# Nanobody mutations against a GIY-YIG nuclease family protein

The target was a GIY-YIG nuclease family protein from Bacteroidota.

Target sequence: MYTVYVLYSSGYDKIYIGMTSDLTERLRSHNELGKKGWTISFRPWTCIYTELFGKKPQALAREKQLKTAKGRAFIRTLLKKT

Starting nanobody, numbered sequentially along the chain: QVQLQESGGGLVEAGGSLRLSCLGSGLSDRILSTGWFRQAPGKEREFVASISVFPGYTNYADSVKGRFTISRDNAKNTVYLQMSSLKPEDTAVYYCAGLTSRIPDVWGQGTQVTVSS

Folding the sequences together gives this model.
């Protein structure tokens, strides 16, 4: 099971897009345990969106698609109240 | 605590249809996505289909694409798997699983689907 996930930092209005086989551990890394990397500077992060995949290549392709301008625009619509 | 319970399994002839349900209950209101998985005897659990709670993005395993449809009824907190054109190789225990923003993955107990020739 592979997860494409989207994090939002409300304090900084930042979006992070990632892919993992263990979402719980990855969230802890972003918010608590990680000591290096870009996401430390914008804590705390909230997971606002996920997509599940059976195969890693499909998850990686979707992650790449979401990182485009069009993908980020889609993510911004998720942040609007619905 | 969040709980998931599958229902709708049974015995059906090849070519037939069946609808599985995954009912969510409990205190968690942060399920972001729900997936269906299946496991046949002696085989590894495999992904079948998934849906995000909003806006309802779906994904399917190649082996079921065009035959199975996943959907969600938000009012009933229920995710459905409509299975059509069933084949004997679809025989398995079907599980639903939920991803949440805060706690580990939640899994149901499973429902048996048996497709006879």
């Amino acid at each position: 099971m592979y997860t494409v996930y989207v994090l939002y930092s409300s304090g900084y209005d930042k979006i992070y897009i990632g892919m993992t086989s263990d979402l719980t551990e990855r969230l802890r890394s972003h918010n608590e345990l990680g000591k290096k990397g870009w996401t430390i500077s914008f804590r705390p992060w909230t997971c606002i969106y996920t997509e599940l995949f059976g195969k890693k290549p499909q998850a990686l392709a979707r992650e790449k698609q979401l990182k485009t301008a069009k993908g980020r625009a889609f993510i911004r619509t998720l942040l609007k109240k619905t | 605590q969040v709980q998931l319970q599958e229902s709708g399994g049974g015995l059906v002839e090849a070519g037939g249809s069946l609808r599985l349900s995954c009912l969510g209950s409990g205190l968690s209101d942060r399920i972001l996505s729900t997936g269906w998985f299946r496991q046949a005897p002696g085989k590894e659990r495999e992904f079948v289909a998934s849906i995000s709670v909003f806006p309802g993005y779906t994904n399917y395993a190649d082996s079921v694409k065009g035959r199975f449809t996943i959907s969600r009824d938000n009012a009933k907190n229920t995710v459905y798997l409509q299975m059509s054109s069933l084949k004997p190789e679809d025989t398995a225990v079907y599980y639903c699983a939920g991803l949440t923003s805060r706690i580990p993955d939640v899994w149901g107990q499973g429902t048996q689907v048996t497709v006879s020739s």

All structures and outcomes here were predicted by computation, and none was measured.

## R30I, P55W and N59M

The R30I/P55W/N59M variant was predicted to be a far weaker binder than the starting baseline, and could not be placed reliably. In CDR2, P55 had rested against target Y49 and F74, and N59 had hydrogen-bonded to the target L52 backbone. Methionine cannot replace that bond, one possible cause. R30 in CDR1 had made no consistent contact.

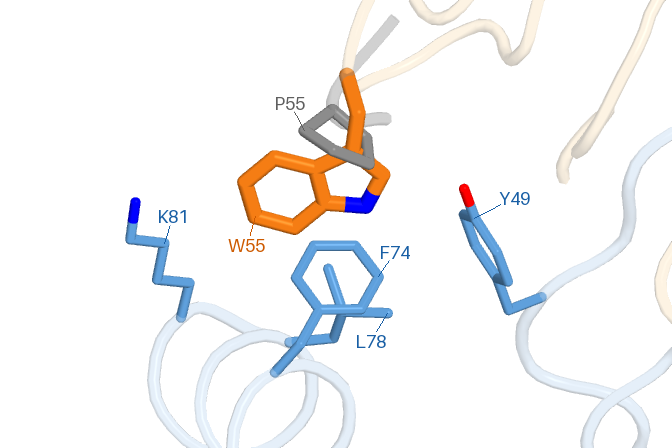
P55W near target Y49 and F74, with the old side chain gray, the new one orange and target residues blue. Dashes in these pictures mark polar contacts in a single prediction; some don't hold up in repeat predictions, and the text doesn't count them.

## P55G

P55G was an affinity-enhancing change in the modelled complex and became the baseline. Glycine gave up proline's contact with target Y49 and only grazed F74, but neighbouring binder F54 gained contacts with target Y49, F74 and T77. A more flexible CDR2 probably let that ring settle in.

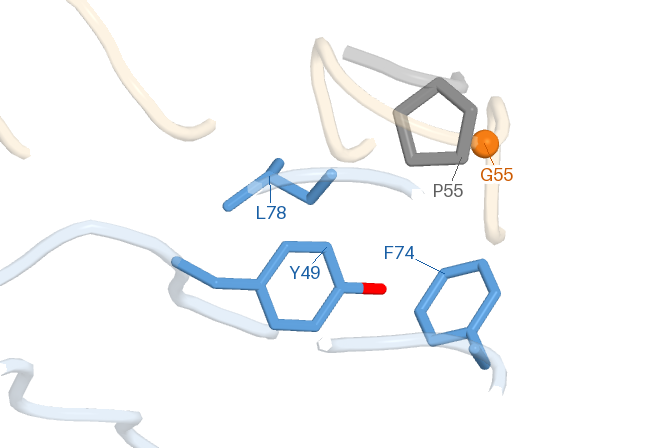
P55G beside target Y49, F74 and L78.

## G55L and Y57W

The sequence containing G55L and Y57W was predicted to bind much more loosely. Leucine reached target Y49 and F74, but binder F54 lost target T77. Further along CDR2, tryptophan kept tyrosine's contacts with target E51 and R62 but lost F53. The added bulk may have unsettled the loop.

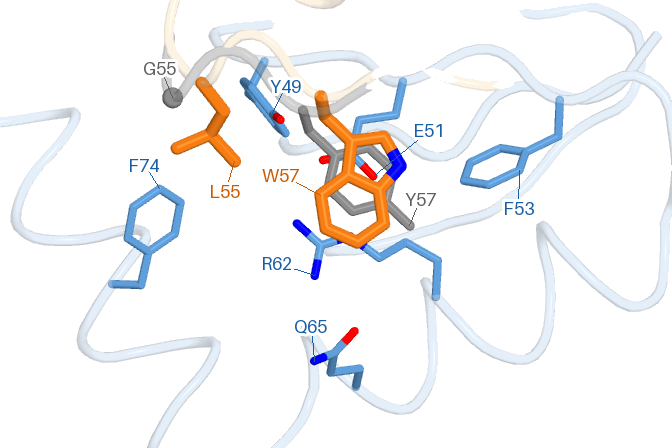
G55L and Y57W with target Y49, E51, F53, R62 and F74.

## S33R, S50Q and L99F

The S33R/S50Q/L99F variant was a far weaker predicted binder than the baseline, with no dependable binding orientation. S33 in CDR1 had hydrogen-bonded to target T50, S50 in CDR2 had bonded to the target L52 backbone, and L99 in CDR3 had touched both residues. Larger side chains plausibly crowded this closely fitted strand.

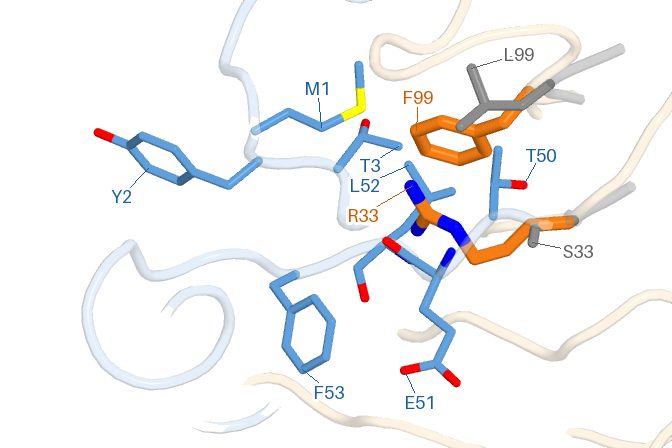
S33R and L99F, overlaid on the earlier design's pose, near target T3, T50 and L52.

## G55N and L99Y

Together, G55N and L99Y sharply reduced computed affinity. The complex was too uncertain to assign new contacts. Tyrosine may have been too large for leucine's place against target T3, T50 and L52, although losing the CDR2 glycine could also have been responsible.

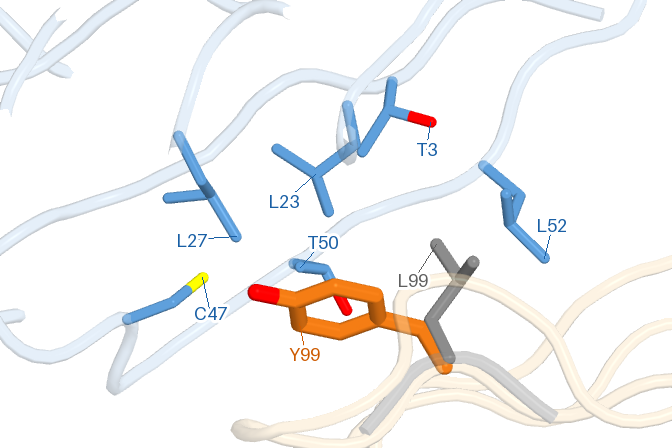
L99Y, superimposed on the earlier design's pose, among target T3, L23, T50 and L52.

## F54Y, G55P and L99M

The sequence containing F54Y, G55P and L99M bound more loosely in the prediction. Binder Y54 kept target L78 and K81 but lost Y49, F74 and T77, and binder S52 lost its hydrogen bond to target Y49. Methionine traded target T3 for L23. Proline, back against target Y49 and F74, probably reversed the earlier loop adjustment.

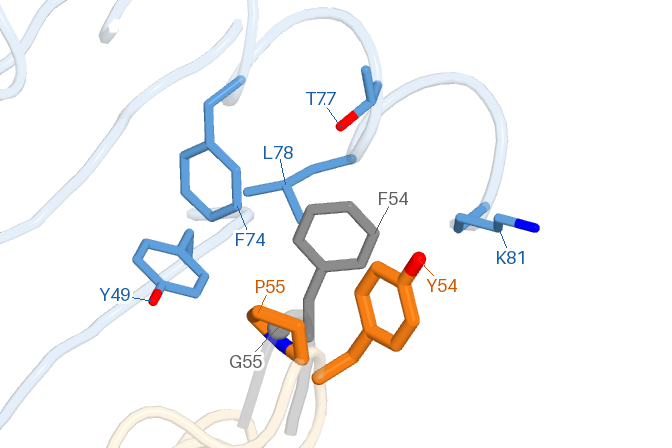
F54Y and G55P beside target Y49, F74, T77, L78 and K81.

## F54L

The F54L variant was about equal to the baseline in predicted binding and was not kept. Phenylalanine had touched target Y49, F74, T77, L78 and K81, whereas leucine retained only Y49. A salt bridge from binder D62 to target K55 also disappeared. New CDR3 contacts with target L23 and C47 may have compensated.

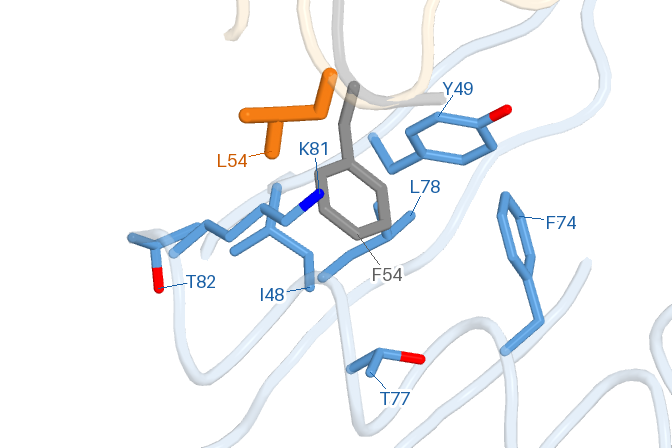
F54L with target Y49, F74, T77, L78 and K81.

## D105K

D105K was roughly affinity-neutral in the model, leaving the baseline unchanged. The CDR3 aspartate had only skimmed target M1, while lysine lay against it. Neither the closer contact nor the reversed charge appeared to count for much.

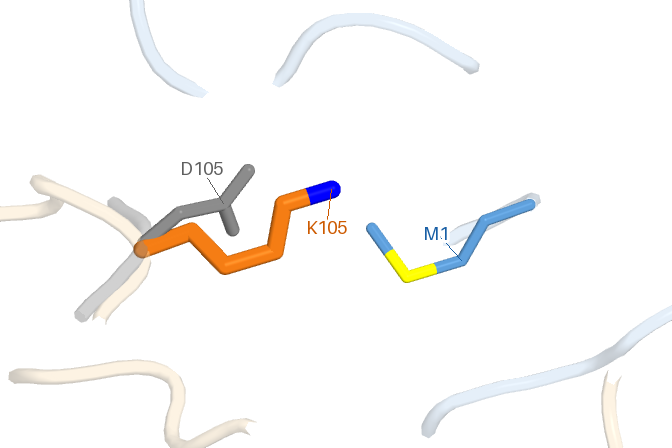
D105K next to target M1.

## G35S and Y57I

The sequence containing G35S and Y57I was predicted to bind far more loosely, and its position on the target was uncertain. Binder Y57 had spanned target E51, F53 and R62, a surface that branched isoleucine might cover poorly. Serine also added a side chain in CDR1 where glycine had just reached target L52.

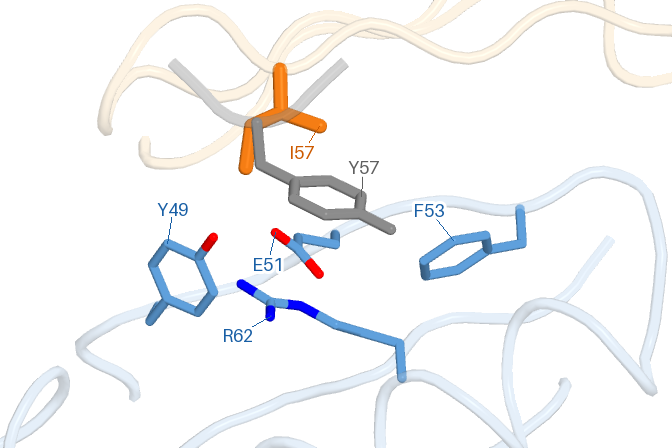
Y57I near target Y49, E51, F53 and R62.

## L32K, F54V and P104H

The L32K/F54V/P104H variant was modelled as a much weaker binder. In CDR1, L32 had covered target C47 through T50, but lysine kept only T50. Binder V54 touched only target L78, and H104 in CDR3 lost proline's faint contact with target T24. Reduced hydrophobic packing probably outweighed a new backbone hydrogen bond from binder I103 to target T24.

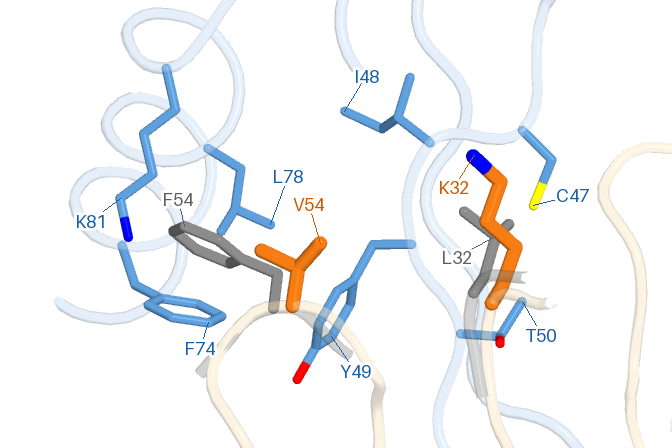
L32K and F54V with target C47 through T50, F74 and L78.

## G55L and Y57F

The G55L/Y57F pair was a strongly affinity-reducing change in the prediction. Phenylalanine preserved tyrosine's contacts with target E51, F53 and R62. Leucine met target Y49, while binder F54 lost target F74 and T77. As with the earlier G55L variant, this suggested that a side chain at position 55 disturbed its neighbour.

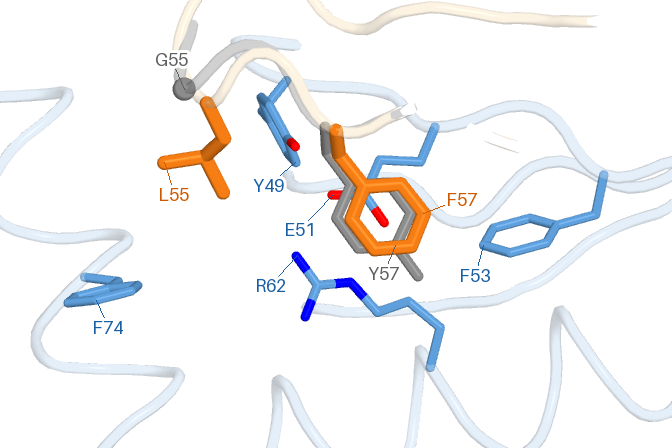
G55L and Y57F beside target Y49, E51, F53, R62 and F74.

## L32R and S50G

The sequence containing L32R and S50G had looser computed binding. Arginine hydrogen-bonded to the target C47 backbone and still touched I48 and T50, but glycine lost serine's hydrogen bond and packing at target L52. Binder F54 also lost target F74, T77 and K81. The new bond apparently could not offset these losses.

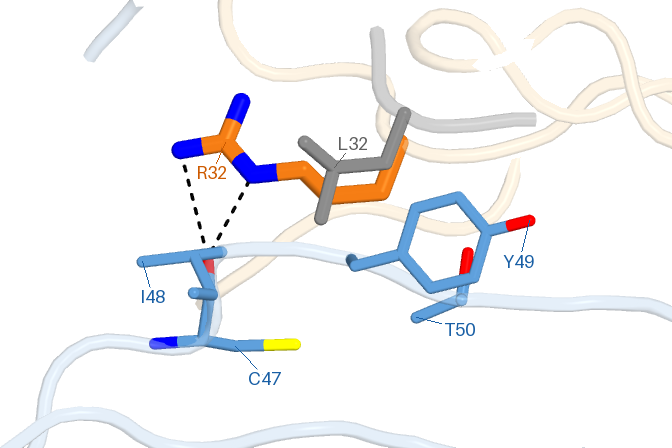
L32R along target C47, I48, Y49 and T50.

## S52M and P104S

The S52M/P104S variant was a far weaker binder in the prediction and gave no trustworthy complex. S52 in CDR2 had sat against target Y49 and hydrogen-bonded to it, while binder P104 had merely brushed target T24. Replacing the small hydroxyl side chain with methionine seemed the likelier cause, though it was not tested alone.

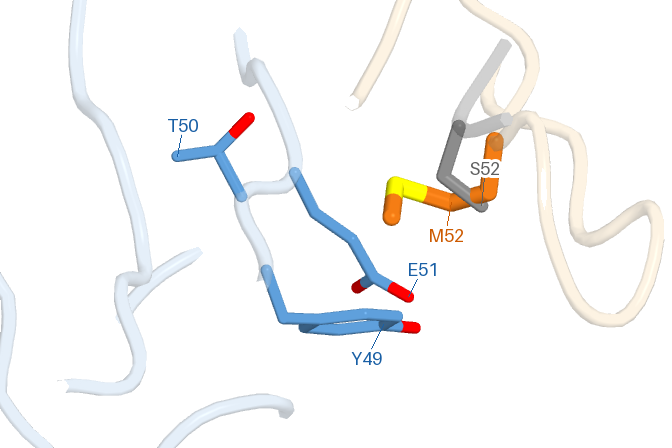
S52M near target Y49, T50 and E51.

## T34V and S50A

T34V with S50A was approximately neutral for predicted affinity and was not adopted. Position 34 in CDR1 stayed marginal to target L52. Alanine still touched that leucine but lost serine's bond to its backbone, while binder S52 switched its hydrogen bond from target Y49 to the T50 backbone. The hydroxyl at binder position 50 thus seemed dispensable.

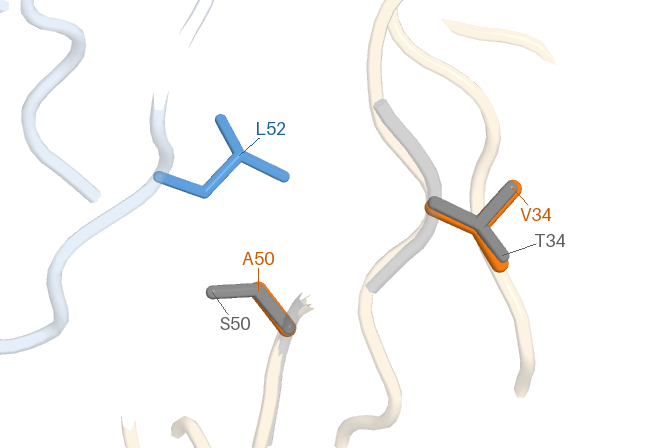
T34V and S50A around target L52.

## G35Y, N59L and S101K

The sequence containing G35Y, N59L and S101K was predicted to bind much more loosely, and no reliable arrangement emerged. Leucine could not reproduce the bond from binder N59 to the target L52 backbone. Tyrosine and lysine also added bulk where small residues had grazed target L52 and C47, respectively, so the cause remained unresolved.

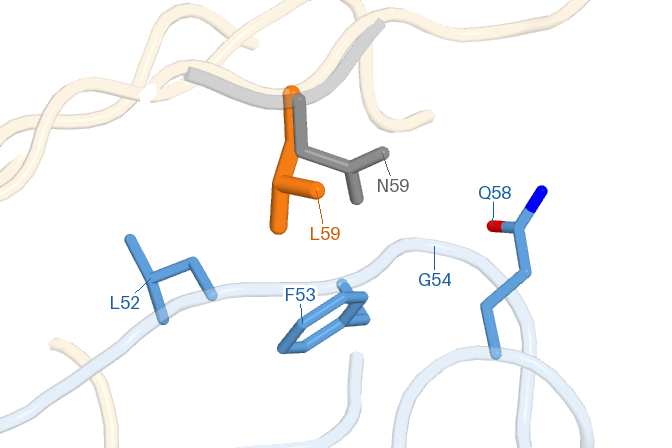
N59L, laid onto the earlier design's pose, near target L52, F53, G54 and Q58.

## F54L, Y57F and L99I

The F54L/Y57F/L99I variant was a stronger predicted binder and became the baseline. Binder L54 kept only target Y49, F57 retained target E51, F53 and R62, and I99 held target L52 while trading T3 and T50 for M1. Binder S52 moved its hydrogen bond from target Y49 to the T50 backbone. F54L alone had been neutral, pointing to the other mutations or the combination, but the contacts did not clearly explain the gain.

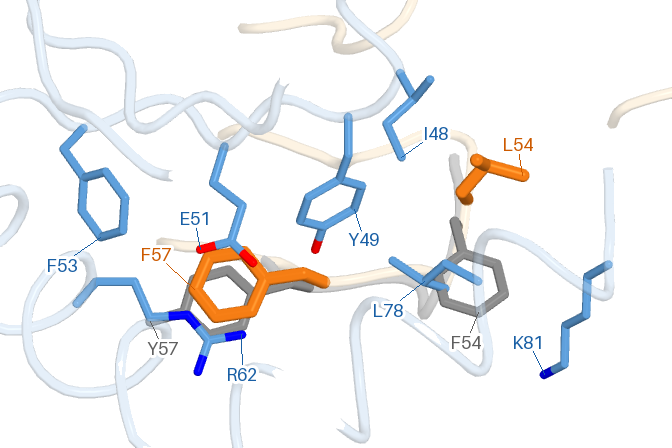
F54L and Y57F with target Y49, E51, F53, R62 and L78.

## T34W and F57T

T34W with F57T left modelled affinity about the same, and neither was kept. Tryptophan, like threonine before it, scarcely reached target L52. Binder T57 kept target E51 and lost F53 and R62, but gained a hydrogen bond to target Y49 that may have made up for the missing ring.

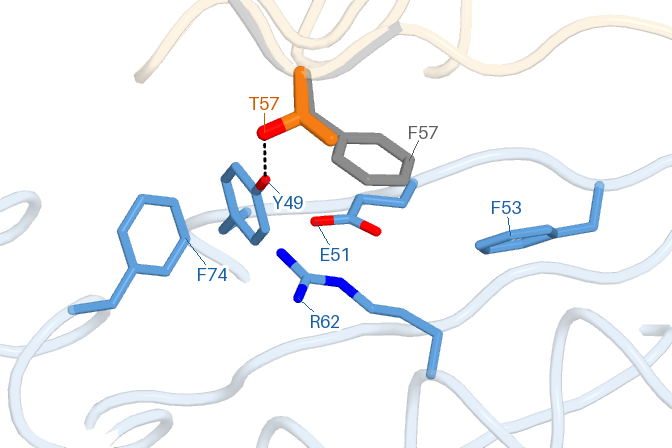
F57T near target Y49, E51, F53 and R62.

## T100L and D105P

The sequence containing T100L and D105P was predicted to bind more tightly and became the baseline. Leucine only grazed target L23 and T24, while proline made fuller contact with target M1 than aspartate had. Binder S101 and I103 gained backbone hydrogen bonds to target T24, and framework F37 reached target L52, although binder S52 lost its bond to target T50. The pair may have favored a better-fitting CDR3 shape.

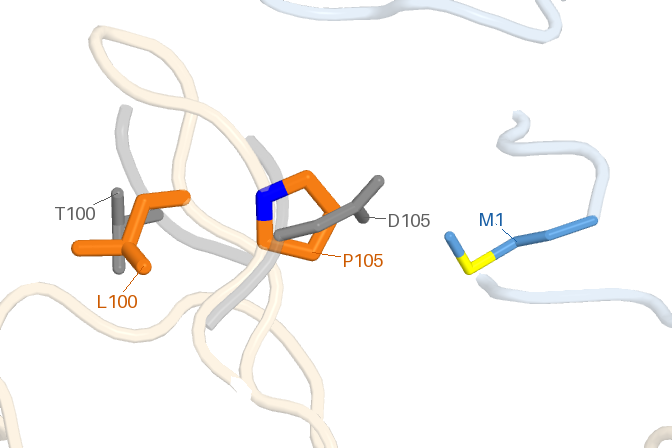
T100L and D105P with target M1.

## L54R

The L54R variant was essentially no different from the baseline in predicted binding and was not retained. Arginine exchanged leucine's contact with target Y49 for packing against L78 and hydrogen bonds to the target I48 and L78 backbones. The cost of desolvating and ordering a long, charged side chain may have cancelled those gains.

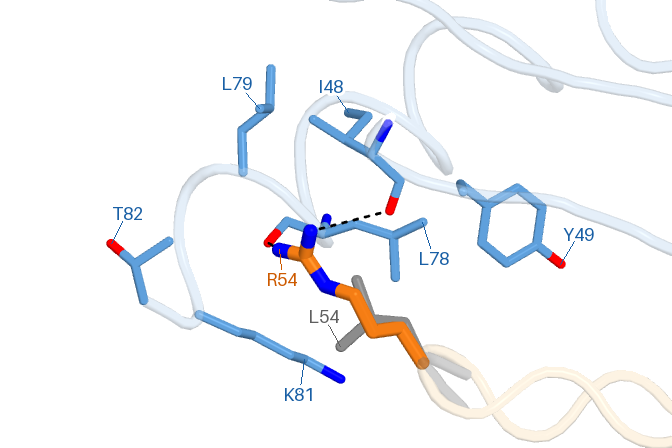
L54R among target I48, Y49, L78 and K81.

## The resulting design and what the predictions favor

The best design carried F54L, P55G, Y57F, L99I, T100L and D105P. It was predicted to bind far better than the starting nanobody, with a confidently modelled interface.

Final sequence: QVQLQESGGGLVEAGGSLRLSCLGSGLSDRILSTGWFRQAPGKEREFVASISVLGGFTNYADSVKGRFTISRDNAKNTVYLQMSSLKPEDTAVYYCAGILSRIPPVWGQGTQVTVSS

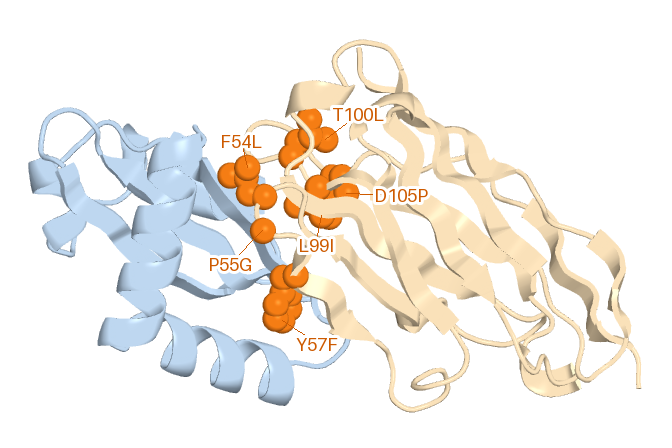
The whole final complex, with the target pale blue, the binder pale orange and side chains that differ from the start as orange spheres.

The predictions favor a close fit along the target strand from C47 to F53. Compact polar residues suit its exposed backbone: binder S33 bonded to target T50, and binder S50 and N59 to target L52, although alanine was tolerated at binder position 50. Around them, binder L32, F37, F47 and I99 supplied hydrophobic packing.

In CDR2, they favor glycine at 55, the only improvement isolated by a single mutation, and a small residue at 52. Phenylalanine at 57 suited target E51, F53 and R62, though a hydrogen-bonding threonine was tolerated. Position 54 accepted phenylalanine, leucine or arginine. In CDR3, they favor L100 with P105, a pairing that came with backbone hydrogen bonds to target T24.

They argue against replacing binder G55, enlarging positions 33, 35, 50 or 52, or placing a positive charge at 32, a hydrophobic residue at 59 or an aromatic ring at 99. These cautions came from combined mutations, so each remains an inference.